A helical protein surface that mixes alanines and leucines with charged side chains poses an awkward chemical problem. A binder has to shield the nonpolar patches from water without burying a neighbouring charge that has no partner. That is the problem set by our target, an HTH arsR-type domain-containing protein from unclassified Bdellovibrionales.

Target sequence: MVTNKNKYNCCSESSSDDIAAVRAADAELATLAKALGHPVRVHILRVLSQKQSCICGEIVEHVDGLAQSTVSQHLKILKEAGLIRGEIEGTSVCYCINLNGLKRLRVLISNV

The binder is a nanobody (VHH) of 112 residues.

Starting sequence: EVQLVESGGGLVQAGGSLRLSCVASGISIDDNILAWYRQPPGNERDWVATIGKYGTAYADSVKGRFTVSRDNAKNTLYLQMNSLEPEDTATYYCWDLINKIWGQGTLVTVSS

Modelled complex:
Amino acid sequence: MVTNKNKYNCCSESSSDDIAAVRAADAELATLAKALGHPVRVHILRVLSQKQSCICGEIVEHVDGLAQSTVSQHLKILKEAGLIRGEIEGTSVCYCINLNGLKRLRVLISNV
Amino acid sequence: EVQLVESGGGLVQAGGSLRLSCVASGISIDDNILAWYRQPPGNERDWVATIGKYGTAYADSVKGRFTVSRDNAKNTLYLQMNSLEPEDTATYYCWDLINKIWGQGTLVTVSS
């Protein structure tokens, strides 16, 4: 009883399987964190998170004070990191939050 | 709903090779972090390998012998196991690190 209780209570944390796998994904966490490392990109994520649908057309209308080319560069960075998705509809691009990408970031950072 | 289904397990002689498959549904494996674990008979589940968008990592006990890969078109994760040893005998599981979903497992038996 005591040895089993002490062994399991003291040192057997079942989250160690999760932690080992998460530590092995350091490159993934670093890429996601780097993509967030700009205030404009954080703001873009907030805007997209507040929408219940994608934003089609010029997203610059939703992010004050920036040129379209600057917004497009930030969108590319977020999309390549997997925090947003972009799909072409006709002549427009529609951008959507990638909820799985945000969940991925939450899981990885919470185990640092 | 996320589901992972492993296959490819079986009986193999020491020194042999085997390739395991893990077919995913309800997620895109290219937008996720997946891992292989194994549980030897009567023992705890051990981490084997992790694959994310930007890299792979392996447990020391399998480095150089096992290779994890994926086929995004088939939404399938693979584990190529070479130079198998009796100590590799285990039930092999794939695991979705983000959604915390396990597959059902596939048994690998390595005989001398």

Every structure and every effect on binding here is a computational prediction, and none is measured. Residues are numbered sequentially along each chain, without an antibody numbering scheme. Each variant mutates the current lead, the best binder so far, and is judged against it. The first lead is the starting design, which has no reliably modelled position on the target.

## Variant 1: K53->L

We begin with K53->L in CDR2, and predicted binding holds about level. Leucine replaces a flexible, positively charged side chain with a branched hydrocarbon. Neither version docks convincingly, so there are no trustworthy contacts to compare. The starting design remains the current lead.

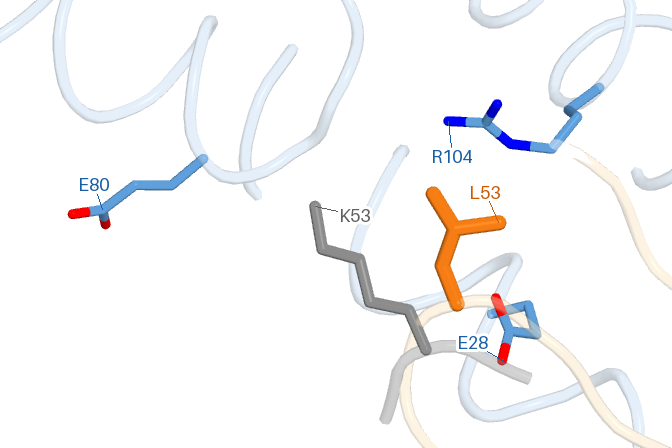
K53->L near target E28, E80 and R104, with the old side chain in gray, the new one in orange and target residues in blue. In every panel, a dashed line is a polar contact in that particular model; the text follows the consensus of the predictions, so the two can differ.

## Variant 2: D31->L and I33->L

Placed in the current lead, D31->L and I33->L seem unfavorable to predicted binding. The first removes a negative charge from CDR1, and the second moves a branch point in the same loop. The binder still has no settled placement, so contacts cannot explain the decline, and both mutations are dropped.

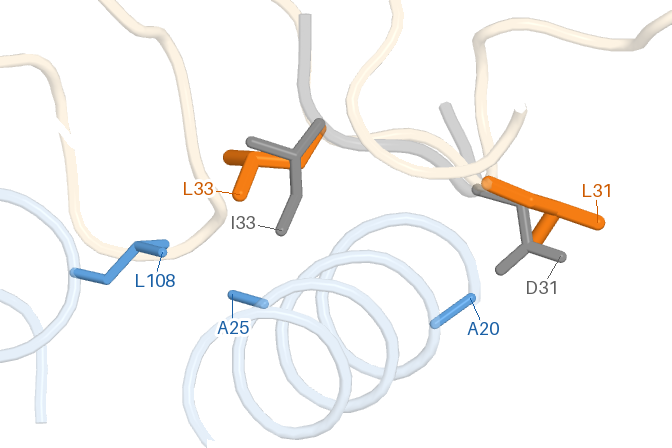
D31->L and I33->L near target A20, A25 and L108, with the old binder laid onto the new pose.

## Variant 3: Y54->M and N99->A

Together, Y54->M and N99->A make the binder less sticky in the model. CDR2 exchanges an aromatic ring for a flexible chain, while CDR3 loses an amide that can hydrogen bond. With docking uncertain before and after, the cause is unclear. The lead is unchanged.

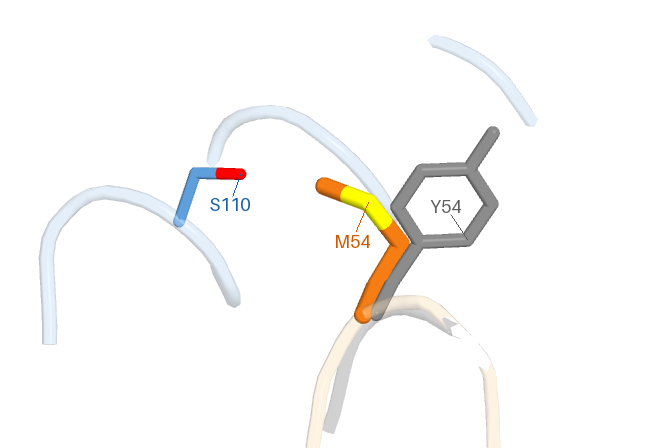
Y54->M near target S110, with the old binder laid onto the new pose.

## Variant 4: K53->N and I98->D

For K53->N with I98->D, predicted affinity is compromised. CDR2 gives up a positive charge, and CDR3 gains a negative one in place of a hydrophobic side chain. No credible complex emerges to show which matters, and neither is kept.

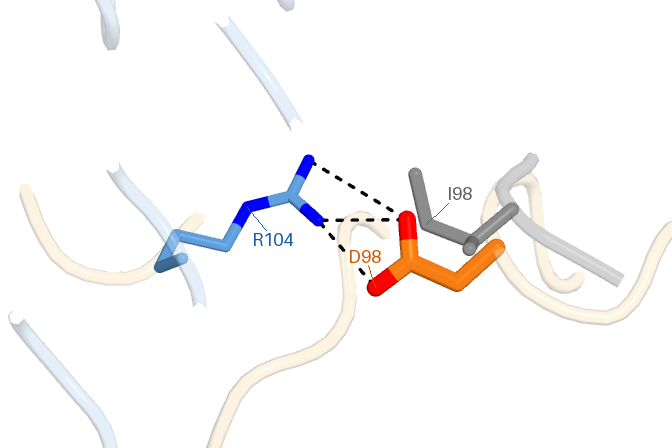
I98->D near target R104, with the old binder laid onto the new pose.

## Variant 5: G52->V and Y54->D

After G52->V and Y54->D, the modelled interface is plausibly less stable. Valine restricts the CDR2 backbone where glycine allows freedom, and aspartate puts a small charged group where a ring stood. The binder's position remains unresolved, leaving no structural explanation. This pair is discarded.

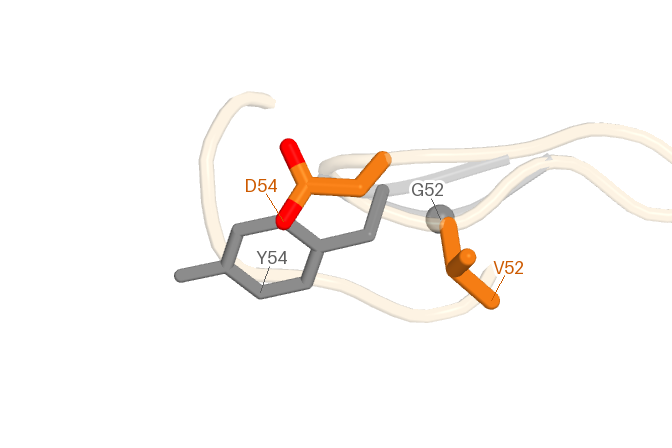
G52->V and Y54->D, with the old binder laid onto the new pose and no target residue close enough to draw.

## Variant 6: G52->Y and Y54->I

The binder with G52->Y and Y54->I is expected to bind less avidly than the current lead. In effect, the tyrosine moves two places along CDR2 and leaves an isoleucine behind. Again there are no dependable contacts to interpret, and the starting design stays.

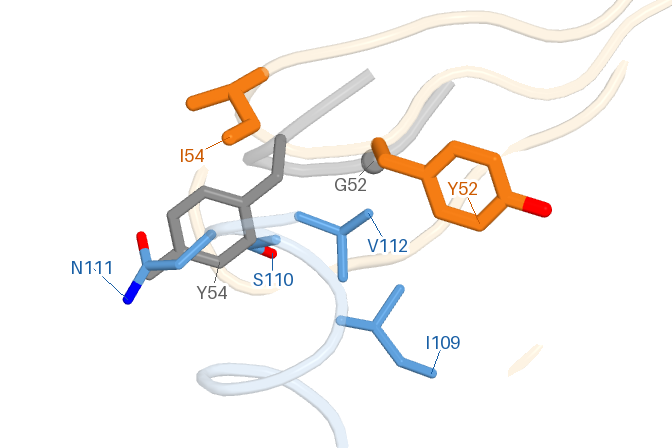
G52->Y and Y54->I near target I109, S110, N111 and V112, with the old binder laid onto the new pose.

## Variant 7: T50->F

Next comes T50->F in CDR2, and predicted binding improves. With threonine the binder has no defined placement. With phenylalanine it settles, and the ring rests against the target's A24, A25 and E28.

These residues lie close together on one face of a helix. Alanines leave a shallow, nonpolar surface, and glutamate offers a hydrocarbon stem below its charge. A broad ring can probably cover that patch in a way a small, polar threonine cannot. This variant becomes the current lead.

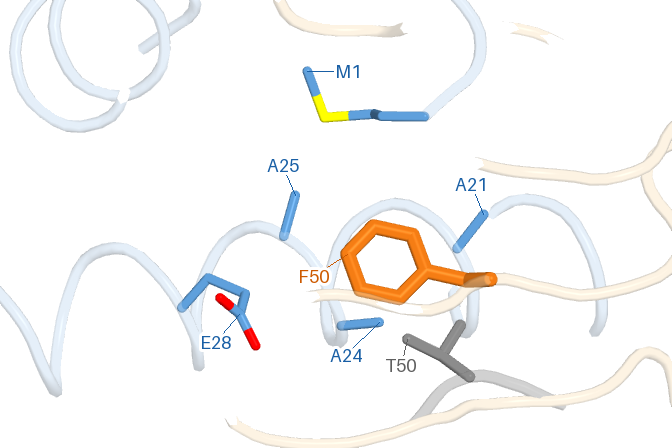
T50->F near target M1, A21, A24, A25 and E28.

## Variant 8: Y54->N and I98->L

In the current lead, Y54->N with I98->L seems strongly unfavorable to predicted binding. Before mutation, the binder's Y54 lies against target E28, T31, L32 and A81. It also hydrogen bonds to target R104 and the A81 backbone, and uses its own backbone to bond to E28. In CDR3, I98 leans on target K103, R104 and V107.

Afterwards the binder no longer docks reliably. Asparagine is probably too small to replace the ring, though the reshaped side chain at 98 may contribute. Both are dropped.

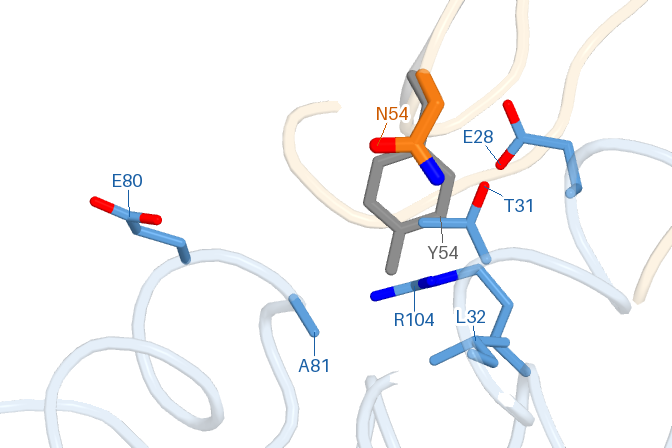
Y54->N near target E28, T31, L32, E80, A81 and R104, with the variant laid onto the earlier design's pose.

## Variant 9: F50->L and A57->R

The CDR2 pair F50->L and A57->R leaves the binder far less sticky in the model. The lead's F50 covers target A24, A25 and E28, while its A57 just grazes A24. The variant loses that well-defined arrangement. Leucine may cover too little of the helix, or a long, charged arginine may fit poorly beside it. The lead stands.

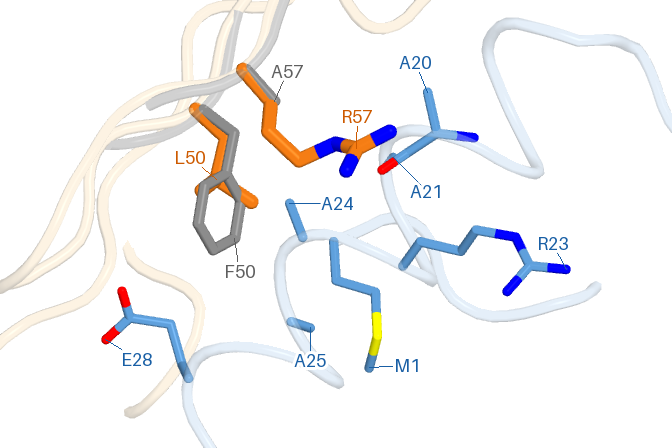
F50->L and A57->R near target A21, R23, A24, A25 and E28, with the variant laid onto the earlier design's pose.

## Variant 10: F50->L and G55->L

With F50->L and G55->L, predicted affinity is reduced. The binder's G55 had offered a backbone hydrogen bond to target E28, beside the patch under F50, and now the whole placement becomes uncertain. Both variants containing L50 lose their footing, which suggests that the ring matters, but each carries another mutation that could be responsible. Neither change is retained.

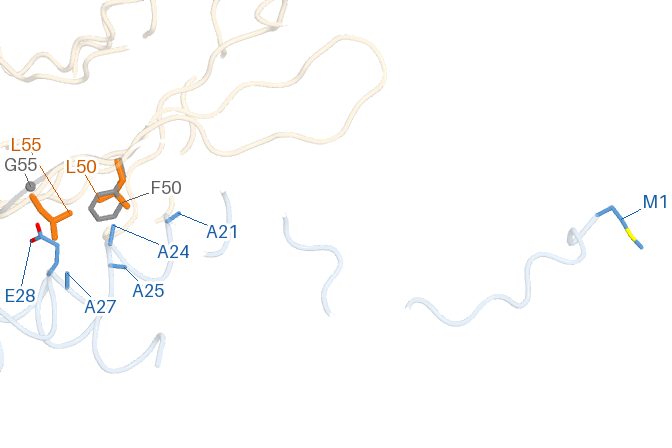
F50->L and G55->L near target A21, A24, A25, A27 and E28.

## Variant 11: K53->L and Y54->F

Following K53->L and Y54->F, the modelled interface is plausibly more stable. Like the lysine before it, the binder's L53 lies against target R104 and bonds to E28 through its backbone. F54 keeps its own backbone bond to E28 and the packing against target E28, T31, L32 and A81, but gives up tyrosine's hydrogen bonds to A81 and R104.

The contacts alone do not explain the gain. Removing a positive charge beside an arginine may help, as may sparing a hydroxyl the cost of leaving water. The pair shares the credit and enters the current lead.

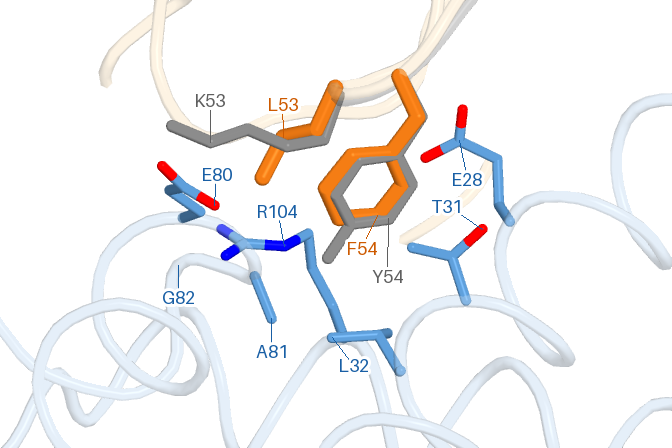
K53->L and Y54->F near target E28, T31, L32, A81 and R104.

## Variant 12: A59->D and N99->D

A binder carrying A59->D and N99->D is expected to bind far less avidly than the current lead. In CDR2, A59 sits against target D17, and in CDR3, N99 hydrogen bonds to target K103. With both aspartates, no dependable complex forms in the model.

An acid beside K103 looks reasonable, but one beside D17 invites repulsion. That makes position 59 the likelier culprit, although the two are not separated. Both are rejected.

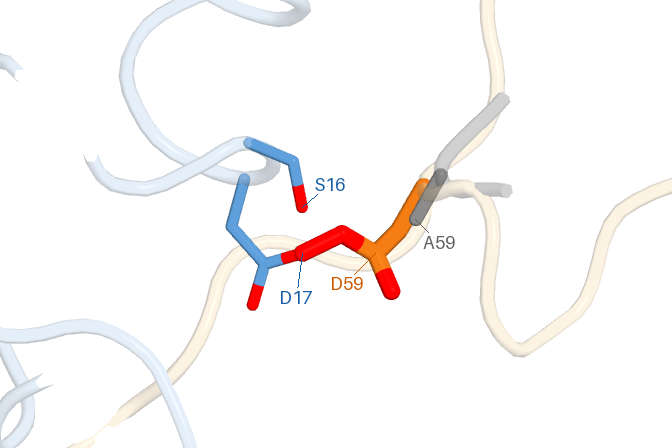
A59->D near target S16 and D17.

## Variant 13: F54->L

Here the mutation is F54->L alone, and predicted binding worsens sharply. Leucine keeps the backbone bond to target E28, still touches E28 and T31, and picks up A27. It loses the ring's contacts with target L32 and A81.

Both side chains are hydrophobic, so shape and reach are the likely difference. Phenylalanine spans from the helix carrying E28 to the target's A81, while leucine stays on the near side. F54 is kept.

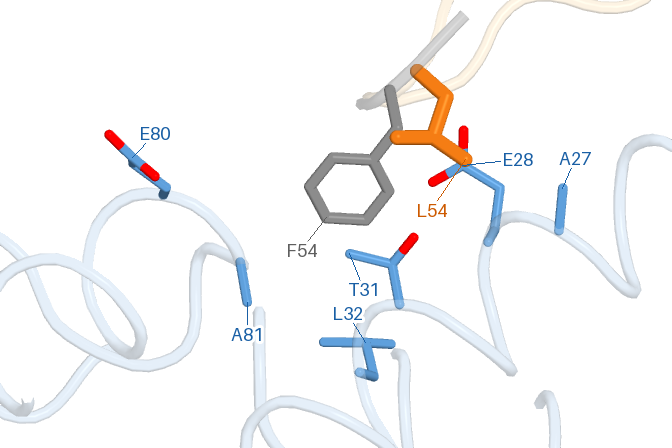
F54->L near target A27, E28, T31, L32, E80 and A81.

## Variant 14: L53->K and F54->T

Introducing L53->K and F54->T appears highly unfavorable to predicted binding. The lead's L53 rests on target R104, its F54 reaches across to A81, and both bond to E28 through the backbone. The variant has no convincing placement. Since an earlier lead docks with K53, the small threonine is the stronger suspect, though lysine may add to the loss. The lead carries on unchanged.

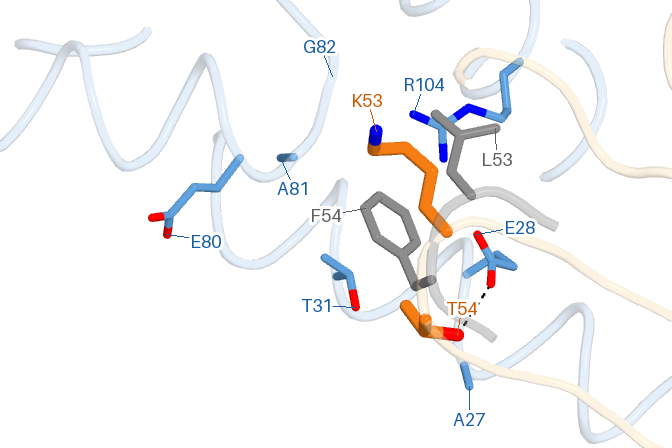
L53->K and F54->T near target E28, T31, A81 and R104.

## Variant 15: G55->A and L97->Y

The combination of G55->A and L97->Y makes the binder stickier in the model. In the previous lead, G55 only brushes target E28. Alanine packs against A24 and E28 and forms a backbone hydrogen bond to E28.

In CDR3, L97 had only skimmed target A25, V107, L108 and N111. Tyrosine presses against A25, V107 and L108 and hydrogen bonds to N111, as suits a ring with a polar tip. Both mutations seem to fill loose spaces, so neither gets sole credit. Although the binder's F54 loses touch with target L32, this is the new current lead.

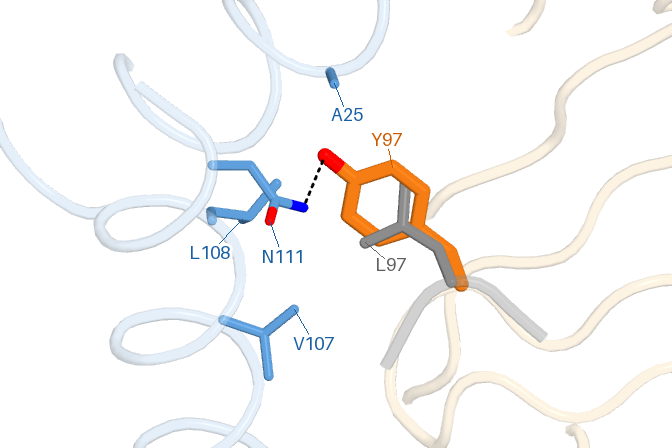
L97->Y near target A25, V107, L108 and N111.

## Variant 16: Y97->F and N99->P

For Y97->F with N99->P, predicted affinity is severely compromised. Phenylalanine lacks the hydroxyl that can bond to target N111. Proline removes the amide that bonds to target K103 and also constrains the CDR3 backbone. The binder's placement becomes unreliable, and lost hydrogen bonds, a distorted loop or both could be behind it. Y97 and N99 stay.

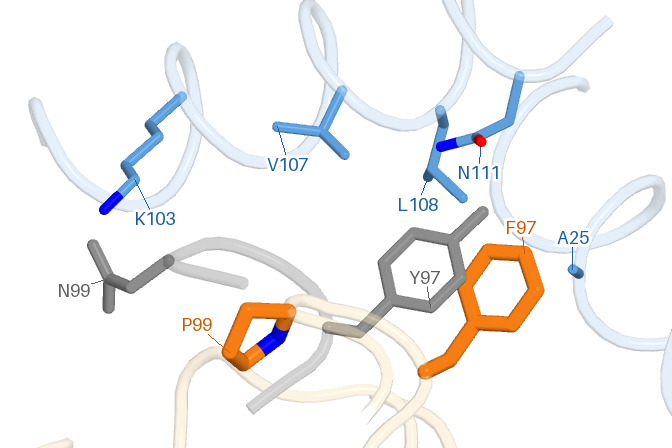
Y97->F and N99->P near target A25, K103, V107, L108 and N111.

## Variant 17: L53->H

After L53->H, the modelled interface is plausibly less stable. Histidine keeps leucine's contacts with target E28 and R104, adds packing on A81 and hydrogen bonds to the E80 backbone. The binder's F54 even regains target L32.

Elsewhere, however, the binder's D31 loses its salt bridge to target R104, and A55 slips off target A24. Those losses seem to outweigh the local gains, a reminder to inspect the whole interface. Leucine remains.

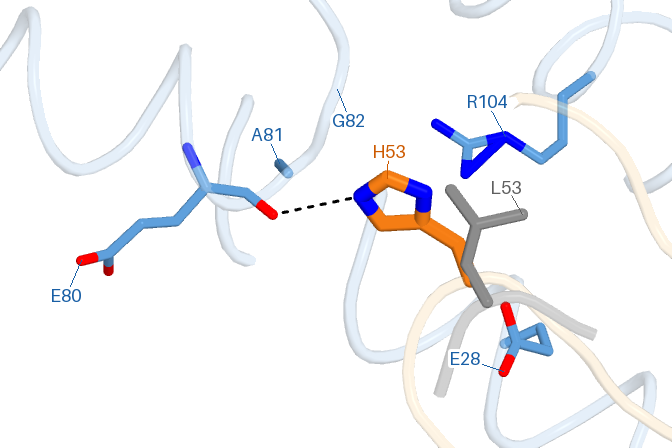
L53->H near target E28, E80, A81, G82 and R104.

## Variant 18: F54->I

With F54->I, the binder is expected to bind less avidly than the current lead. Isoleucine preserves the backbone bond to target E28 and the packing on E28 and T31, but falls short of A81. Leucine loses that contact too, which supports the idea that this position needs a ring's reach. The mutation is dropped.

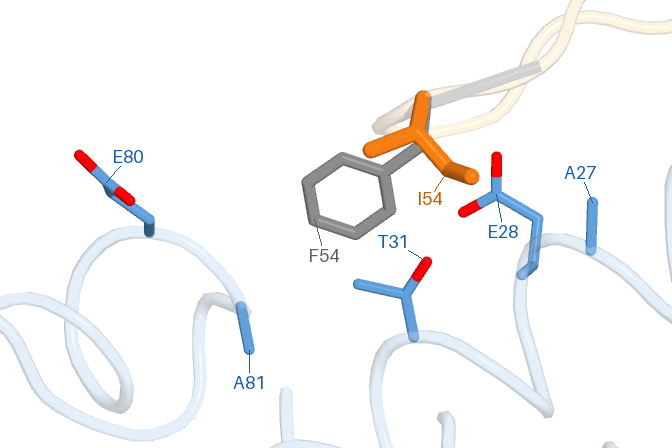
F54->I near target A27, E28, T31, E80 and A81.

## Variant 19: D30->E and L53->K

Now D30->E is paired with L53->K, and predicted binding worsens. In CDR1, D30 makes glancing contact with target R85, whereas the longer glutamate finds no lasting partner. K53 retains the backbone bond to target E28 but moves from R104 to A81 and G82.

The binder's D31 also loses its salt bridges to target R85 and R104. Lysine may be avoiding the like charge of R104, or E30 may be shifting CDR1. Neither mutation is carried forward.

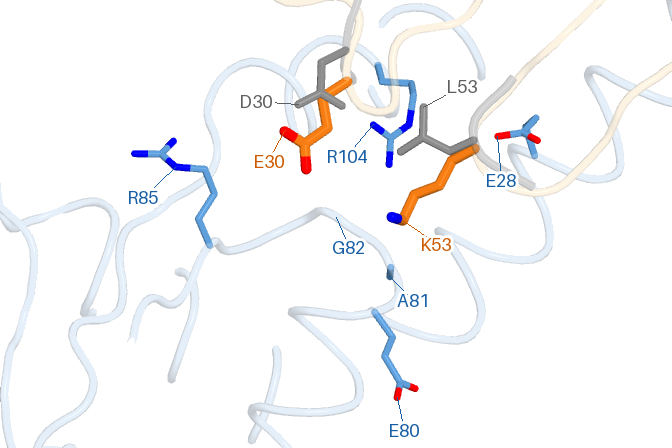
D30->E and L53->K near target E28, A81, G82, R85 and R104.

## What this target asks of a binder

The best design overall is variant 15, carrying T50->F, K53->L, Y54->F, G55->A and L97->Y. Its predicted binding is far better than the starting design's, though confidence in the modelled interface is only moderate.

Final sequence: EVQLVESGGGLVQAGGSLRLSCVASGISIDDNILAWYRQPPGNERDWVAFIGLFATAYADSVKGRFTVSRDNAKNTLYLQMNSLEPEDTATYYCWDYINKIWGQGTLVTVSS

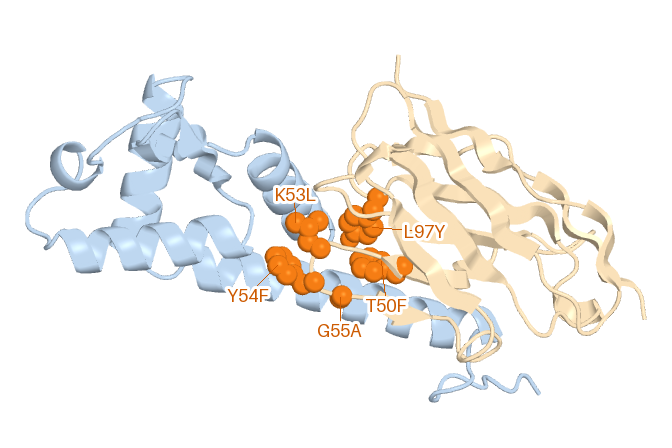
The whole final complex, with the target in pale blue, the binder in pale orange and side chains that differ from the start as orange spheres.

The predictions favor aromatic side chains spread over the target's helices. Single mutations give the clearest support to the binder's F50, over target A24, A25 and E28, and F54, reaching from E28 and T31 to A81. Y97, over target A25, V107 and L108 with a bond to N111, is favored together with a small alanine at 55. Leucine is preferred at 53, beside target R104, and the backbone of binder residues 53 to 55 supplies hydrogen bonds to target E28.

Several original residues complete the modelled interface, though none is tested alone. The binder's acidic D31 pairs with target R85 and R104 and hydrogen bonds to N98, while its polar N99 bonds to target K103. Its hydrophobic I33 covers target E28, R104 and L108, and I98 covers K103, R104 and V107. Framework W47 rests on target D17, A20 and A21.

The predictions argue against replacing the ring at 54 with a smaller side chain, and against changes that cost D31 its salt bridges. More tentatively, they disfavor leucine at 50, proline at 99 and extra negative charge near target D17, where the binder's D60 already sits close and a small, neutral residue at 59 appears the better fit.